# Substitutions in a nanobody against a TipAS antibiotic-recognition domain

The target was a TipAS antibiotic-recognition domain-containing protein from Eubacteriales.

Target sequence: MGEELLEVLNAAFQAGDPAGDLAQEAVKLHRQWLSYYWHSYSKEAHIGLAQMYVDDERFRAYYDQKQPGTAAFLRDAVLVFAGKKK

Starting nanobody (the binder), numbered sequentially along its chain: QVQLQESGGGLVQAGGSLRLSCAASGHTSSIVIVGWFRQAPGKEREFVGAIMRKVDMTSYADSVKDRFTISRDNAKNTVYLEMNNLKPEDTAVYYCAALLDLFKDPTRPESYDYWGQGTQVTVSS

A model of the two together, with the target as the first chain:
């Protein structure tokens, strides 16, 4: 996964716009990491994974360790990326 | 604690098919990834493929990706490895394994927390 994703994501969350350039860059970094191991990418699967980060306490705690709500922000940015949110 | 049990192994002729099952029990809600590995005599364990438990994402080793399919039935806590067009070089003990940590490399045996006992697949020419 890498600290680069978390740094970009935390900065994007501070900017507050899941549709903003920094948030969308974080989503693209996450997709790139997924594509390294996982060969069956779809936007629907990406949404499902991002929702799992929100729903599972272990993964939520990882993303929220600096700023509470970071996992939910990533999920919202993924929804924007997939064309499901403005 | 998670327990895994493979089944479905056996002897099959080249070109044939088998479906392996990996039944999970115990603390199954903690499982993130189920992986399949195989080990031929005198060789190290080799990655075959993996599937996430809750999300439709799969990964396959290049040697099997057009012949093997991994699927799951979450209601039964079971993952399947469907093997088609089998070759003698697919002969091995097949293991399923459970990975609980999202951030580990799913292609490495060292990443996995729990392992089944293995089931033998023998492909005759």
């Amino acid at each position: 996964m890498g600290e680069e994703l978390l740094e970009v994501l935390n900065a994007a969350f501070q900017a507050g716009d899941p549709a903003g350039d920094l948030a969308q860059e974080a989503v693209k970094l996450h997709r790139q990491w997924l594509s390294y191991y996982w060969h069956s990418y779809s936007k629907e699967a990406h949404i499902g994974l991002a929702q799992m980060y929100v729903d599972d306490e272990r993964f939520r705690a990882y993303y929220d360790q600096k700023q509470p709500g970071t996992a939910a922000f990533l999920r919202d940015a993924v929804l924007v990326f997939a064309g499901k949110k403005k | 604690q998670v327990q895994l049990q493979e089944s479905g192994g056996g002897l099959v002729q080249a070109g044939g098919s088998l479906r392996l099952s990996c039944a999970a029990s115990g603390h199954t809600s903690s499982i993130v990834i189920v992986g399949w590995f195989r080990q031929a005599p005198g060789k190290e364990r080799e990655f075959v493929g993996a599937i996430m438990r809750k999300v439709d994402m799969t990964s396959y080793a290049d040697s099997v990706k057009d012949r093997f399919t991994i699927s799951r039935d979450n209601a039964k806590n079971t993952v399947y490895l469907e093997m088609n067009n089998l070759k003698p070089e697919d002969t091995a003990v097949y293991y399923c394994a459970a990975l609980l940590d999202l951030f580990k490399d799913p292609t490495r045996p060292e990443s996995y927390d729990y392992w089944g006992q293995g089931t033998q697949v023998t492909v005759s020419s």

Binding was never measured; every structure and outcome described here is a computed prediction.

## Round 1: P106F

The predicted effect of P106F on binding was essentially null. In the binder's CDR3, Pro106 lay against the target's Tyr37 and Trp38. Phenylalanine met the same rings, while the binder's Asp105 lost touch with Tyr37. The larger side chain found no new partner and was not kept.

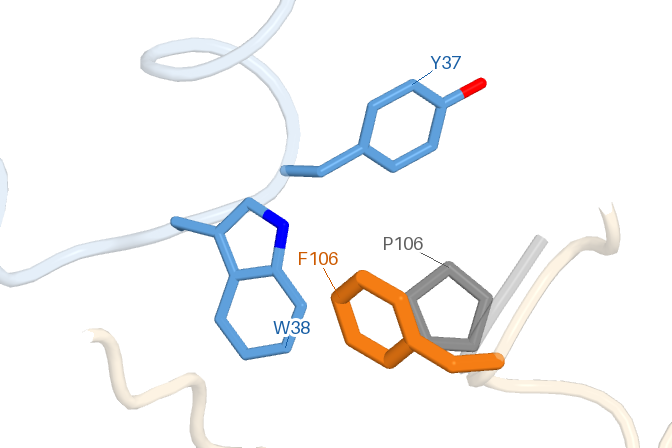
P106F beside the target's Tyr37 and Trp38, with the old side chain in gray, the new one in orange and target residues in blue. Only one of the repeated predictions is pictured each time, with dashes for its possible hydrogen bonds; the text follows the consensus of the predictions, so the two can differ.

## Round 2: S30T and F103Q

The modelled affinity of the S30T/F103Q variant was maintained. Position 30, in CDR1, hydrogen-bonded to the target's Arg58 through its backbone, as threonine also could. In CDR3, Phe103 had rested on the target's Met1 and Tyr62, which glutamine only grazed. That packing seemed to matter little in this design. Neither substitution was retained.

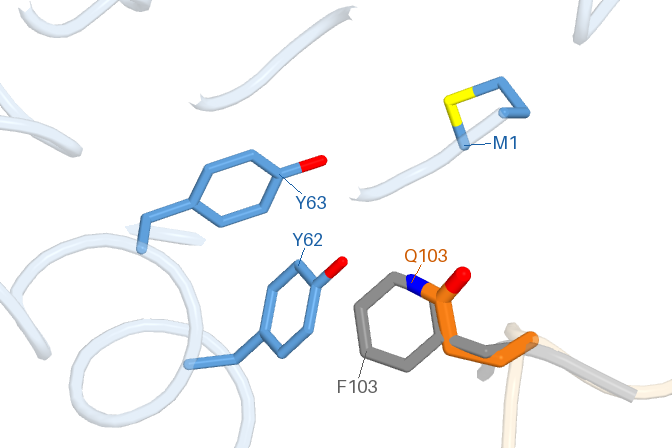
F103Q with the target's Met1, Tyr62 and Tyr63.

## Round 3: S59T

Swapping in S59T left the binder predicted to bind much like the starting design. Ser59, in CDR2, hydrogen-bonded to the backbone of the target's Tyr37 and leaned on Trp38. Threonine preserved these contacts and added packing and a hydrogen bond with His39. The additions brought no evident benefit, and serine stayed.

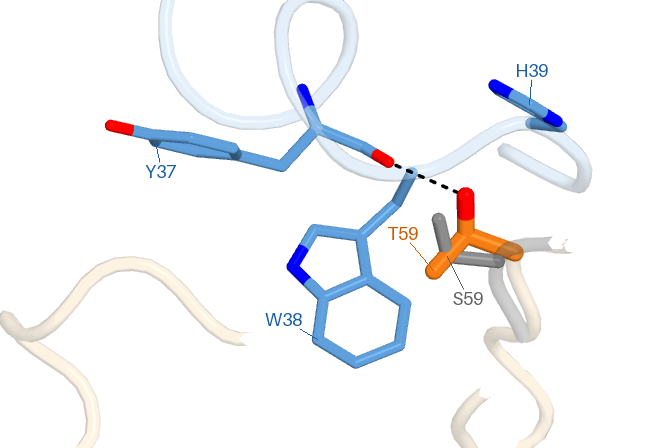
S59T with the target's Tyr37, Trp38 and His39.

## Round 4: L100F

With L100F installed, the nanobody was predicted to be an equivalent binder. This CDR3 position engaged the target's Arg58 through a backbone hydrogen bond with either residue, which probably explains the tolerance. The binder's Asp105 gained a hydrogen bond to the target's Tyr37, but the starting design remained the best so far.

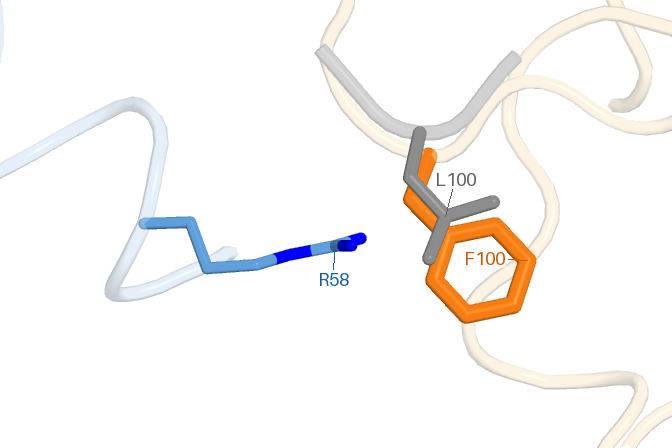
L100F near the target's Arg58.

## Round 5: S30E and M52S

The complex bearing S30E and M52S was predicted to be far looser, and no reliable binding arrangement emerged. Previously, the binder's Ser30 had bonded to the target's Arg58, and its CDR2 residue Met52 had nestled against Trp38 and Leu49. Serine is short and polar, so lost hydrophobic packing is a plausible cause, though the glutamate may also have contributed. Both were discarded.

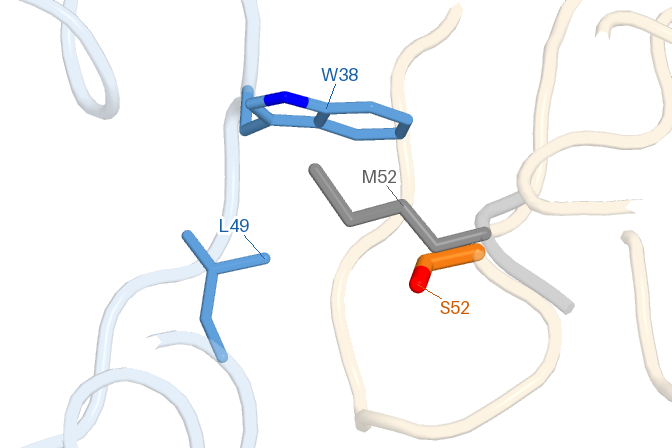
M52S with the target's Trp38 and Leu49.

## Round 6: S30P and S59Y

The computed effect of S30P with S59Y was strongly unfavorable. The binder's Pro30 lost the backbone hydrogen bond to the target's Arg58, perhaps because its ring constrained the loop. Tyr59 lay against the target's Tyr37, Trp38 and His39 but gave up serine's bond to the Tyr37 backbone. Either loss could have been responsible, and the pair was dropped.

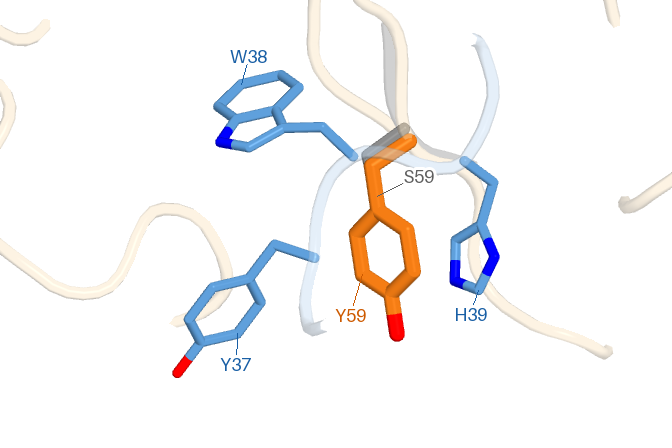
S59Y with the target's Tyr37, Trp38 and His39.

## Round 7: I33V and L102F

The predicted affinity of the I33V/L102F variant held steady. In CDR1, valine touched the target's Trp38 as isoleucine had. In CDR3, Leu102 had contacted the target's Tyr53 and Phe59; phenylalanine kept Phe59, left Tyr53 and reached Trp33, Leu34 and Leu49. This looked like an even exchange of hydrophobic partners, and neither change was adopted.

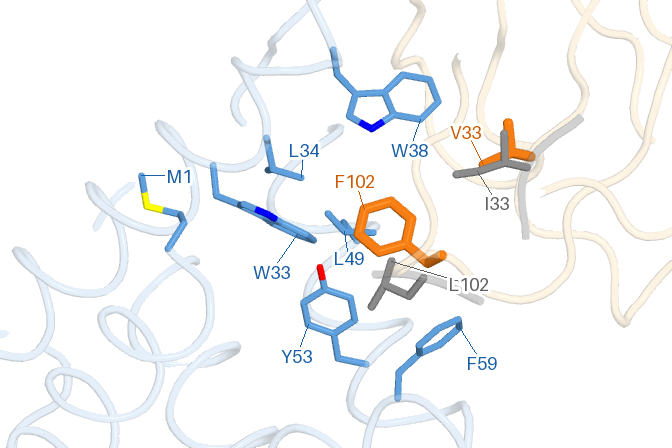
L102F and I33V with target residues including Trp33, Leu34, Trp38, Leu49, Tyr53 and Phe59.

## Round 8: M52N and L100D

Introducing M52N and L100D gave a binder predicted to be weaker. The binder's Asp100 retained the backbone bond to the target's Arg58, but Asn52 scarcely reached Trp38 and Leu49. The binder's Met57 also withdrew from the target's Leu34 and Ala45, although its Lys54 and Leu102 gained contact with the target's own Met52.

As in round 5, a polar replacement for methionine accompanied a decline, suggesting a need for hydrophobic bulk there, though neither round isolated it. The pair was set aside.

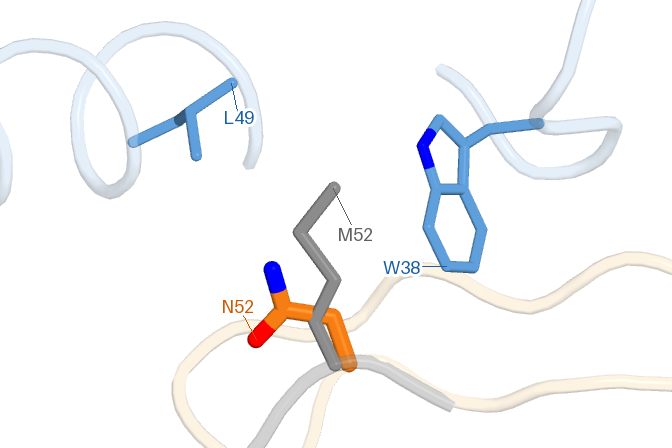
M52N with the target's Trp38 and Leu49.

## Round 9: V32S

With V32S in place, the nanobody was modelled as a superior binder. Val32, in CDR1, had pressed on the target's Phe59, whereas serine only brushed Phe59 and Arg58. Elsewhere, the binder's Lys54 gained the target's Met52 and its Phe103 gained Tyr53, while its Val55 lost Leu49. The smaller residue may have let the loops settle more favorably. This became the best design so far.

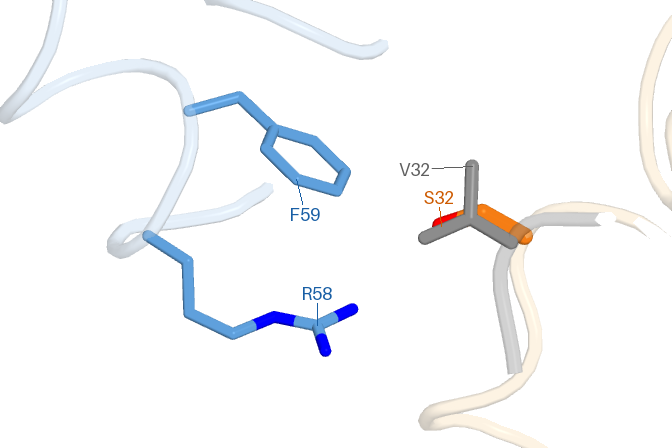
V32S with the target's Arg58 and Phe59.

## Round 10: S32I and P106F

The complex carrying S32I and P106F was expected to be looser than with the best design so far. The binder's Ile32 packed against the target's Arg58 and Phe59, and Phe106 kept proline's partners, Tyr37 and Trp38. The binder's Val55 regained Leu49, but its Ala50 lost Trp38, and its Leu102 and Phe103 lost Tyr53.

Because P106F alone had been neutral earlier, renewed bulk at position 32 was the likelier cause. Neither substitution was kept.

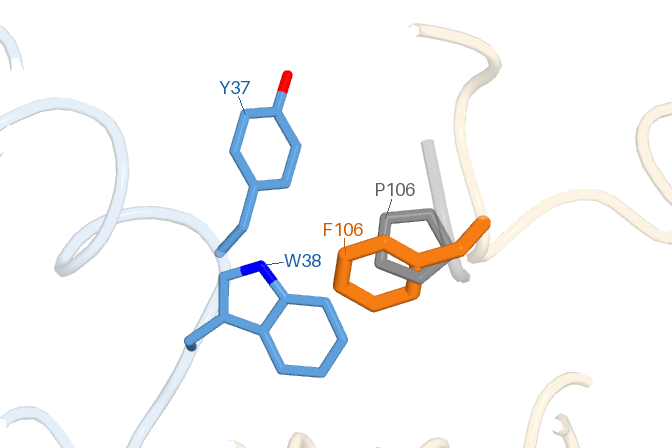
P106F with the target's Tyr37 and Trp38.

## Round 11: L102I

The predicted effect of L102I on binding was favorable. In the best design so far, the binder's Leu102 touched the target's Leu49, Met52, Tyr53 and Phe59; isoleucine touched only Met52 and Phe59. Branching closer to the backbone may have suited the local shape, but the contacts alone did not explain the gain. L102I was carried forward with V32S.

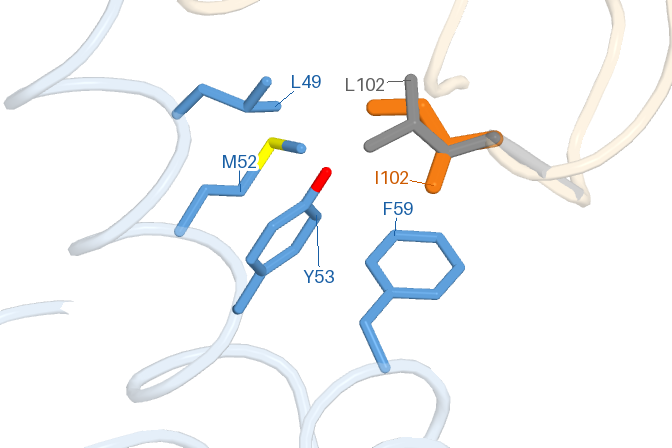
L102I with the target's Leu49, Met52, Tyr53 and Phe59.

## Round 12: F103W

The computed affinity of the F103W variant decreased sharply. By now, the binder's Phe103 sat in an aromatic cluster formed by the target's Tyr53, Phe59, Tyr62 and Tyr63. Tryptophan kept the tyrosines and reached Trp33 but lost Phe59, and the binder's Ile102 left the target's Met52. The indole was probably too large to fit without disturbing its neighbors. Phenylalanine stayed.

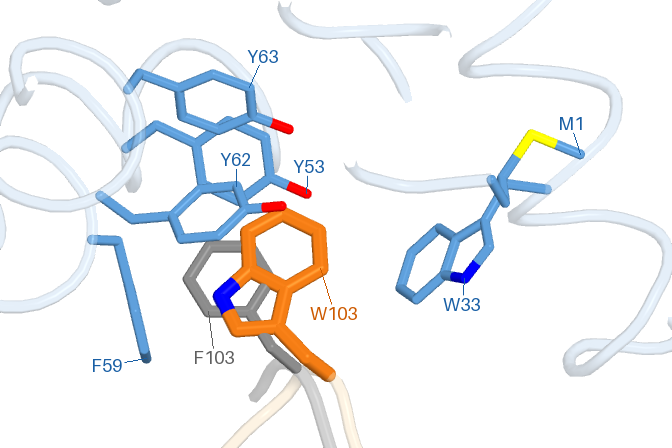
F103W with target residues including Trp33, Tyr53, Phe59, Tyr62 and Tyr63.

## Round 13: S29A

Exchanging in S29A left predicted binding about level with the best design so far. This CDR1 position lay at the margin of the interface, where both serine and alanine made only glancing contact with the target's Arg58. The hydroxyl appeared dispensable, but the change offered no advantage and was not retained.

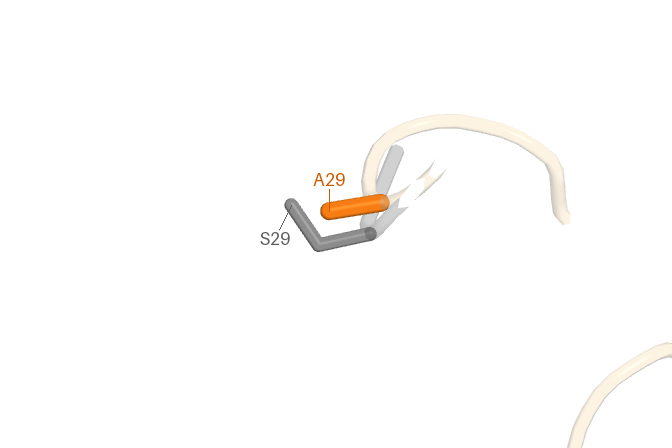
S29A, with no target residue near enough to be drawn.

## Round 14: F103I and D105M

With F103I and D105M installed, the nanobody was predicted to be a markedly inferior binder. Its Met105 lay against the target's Tyr37, as aspartate had. Ile103, however, retained only Tyr62 of the aromatic cluster, and the binder's Ile102 again lost the target's Met52.

Losing the flat ring was the likelier cause, though D105M was not tested alone. Glutamine had been tolerated in round 2, but Phe103 had not then been seated in the cluster. Both substitutions were rejected.

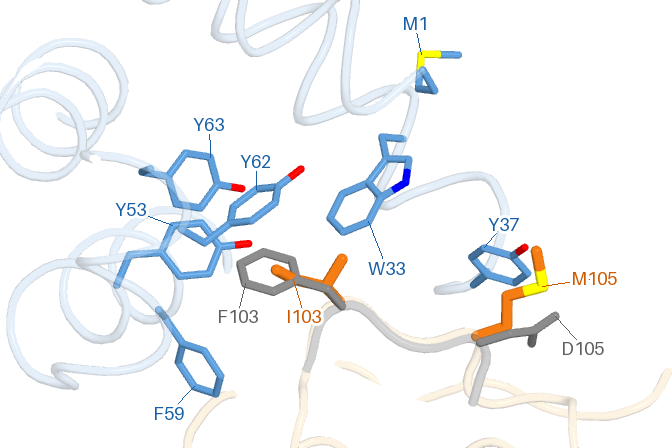
F103I and D105M with target residues including Tyr37, Tyr53, Phe59, Tyr62 and Tyr63.

## Round 15: S30R

The modelled complex bearing S30R was likely no different in strength from that of the best design so far. The binder's Arg30 preserved the backbone hydrogen bond to the target's Arg58 and also lay against that residue, bringing positive charges together. Added packing may have offset the repulsion, or neither mattered much. Serine was kept.

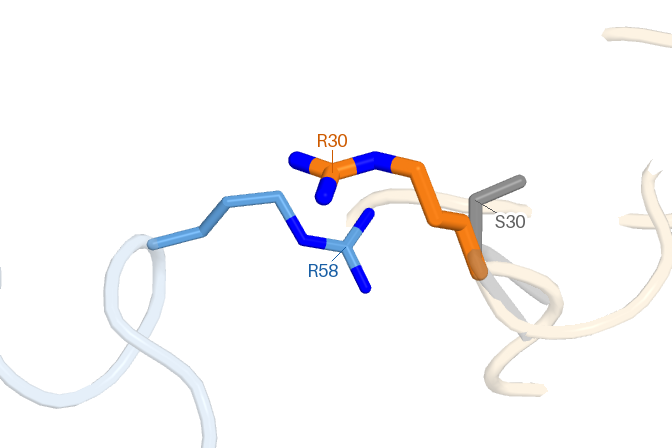
S30R beside the target's Arg58.

## Round 16: I51R and S59R

The computed effect of I51R with S59R was favorable. In CDR2, position 51 had little contact with the target's Trp38 before or after. The binder's Arg59 kept serine's contacts with Trp38 and the Tyr37 backbone, added a hydrogen bond to the Tyr36 backbone, and both packed against and hydrogen-bonded to His39.

Arginine's long, donor-rich side chain suits backbone carbonyls. Since threonine had engaged His39 without benefit, reaching Tyr36 may have made the difference, although a contribution from I51R could not be excluded. Both were carried forward.

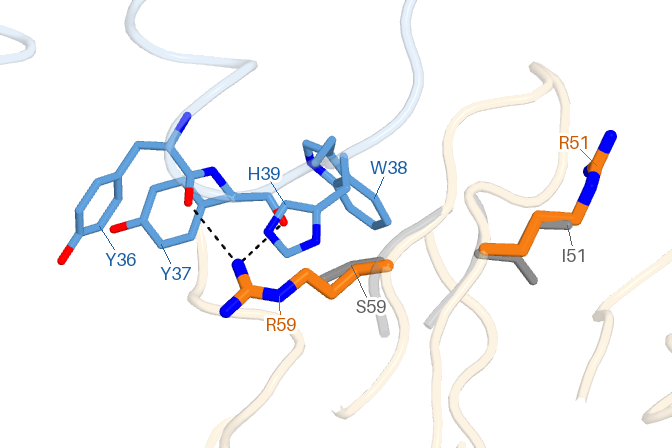
S59R and I51R with the target's Tyr36, Tyr37, Trp38 and His39.

## Round 17: S32N

The predicted affinity of the S32N variant decreased. Unlike serine, asparagine pressed on the target's Phe59. The binder's Ile102 gained contact with Tyr53, but its Ser30 lost the backbone bond to Arg58. Polar asparagine thus trailed serine as hydrophobic valine had, pointing to size more than polarity. Ser32 was retained.

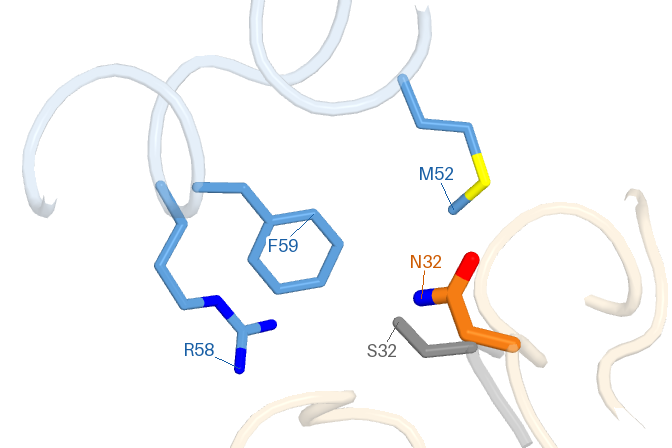
S32N with the target's Met52, Arg58 and Phe59.

## The resulting design

The best design overall came from round 16 and combined V32S, I51R, S59R and L102I. It was predicted to bind far better than the starting nanobody, with a confidently modelled interface.

Final sequence: QVQLQESGGGLVQAGGSLRLSCAASGHTSSISIVGWFRQAPGKEREFVGARMRKVDMTRYADSVKDRFTISRDNAKNTVYLEMNNLKPEDTAVYYCAALLDIFKDPTRPESYDYWGQGTQVTVSS

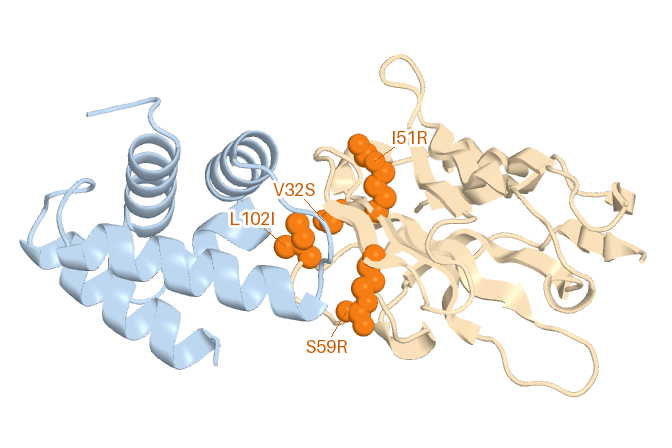
The whole final complex, with the target in pale blue, the binder in pale orange and side chains differing from the start as orange spheres.

## What the target asks of a binder

The predictions favor hydrophobic cover for the target's Trp38, supplied by the binder's Ile33, Ala50, Met52, Met57 and Pro106, with the methionines also reaching Leu49. Alongside it, they favor hydrogen bonds to the target's Tyr36–Ser40 stretch, made by the binder's Thr58, which was never varied, and Arg59, which was tested only with Arg51.

At the target's aromatic cluster, the predictions favor phenylalanine at binder position 103, isoleucine at 102 and a small residue, serine, at 32. Binder positions 30 and 100 hold the target's Arg58 through their backbones and tolerated some side-chain variety.

The predictions argue against larger residues at binder position 32 and tryptophan at 103. Less certainly, because they came in pairs, they disfavor short polar residues at 52, isoleucine at 103, tyrosine at 59 and proline or glutamate at 30. Additional contacts alone did not reliably improve predicted binding; fit appeared to matter more.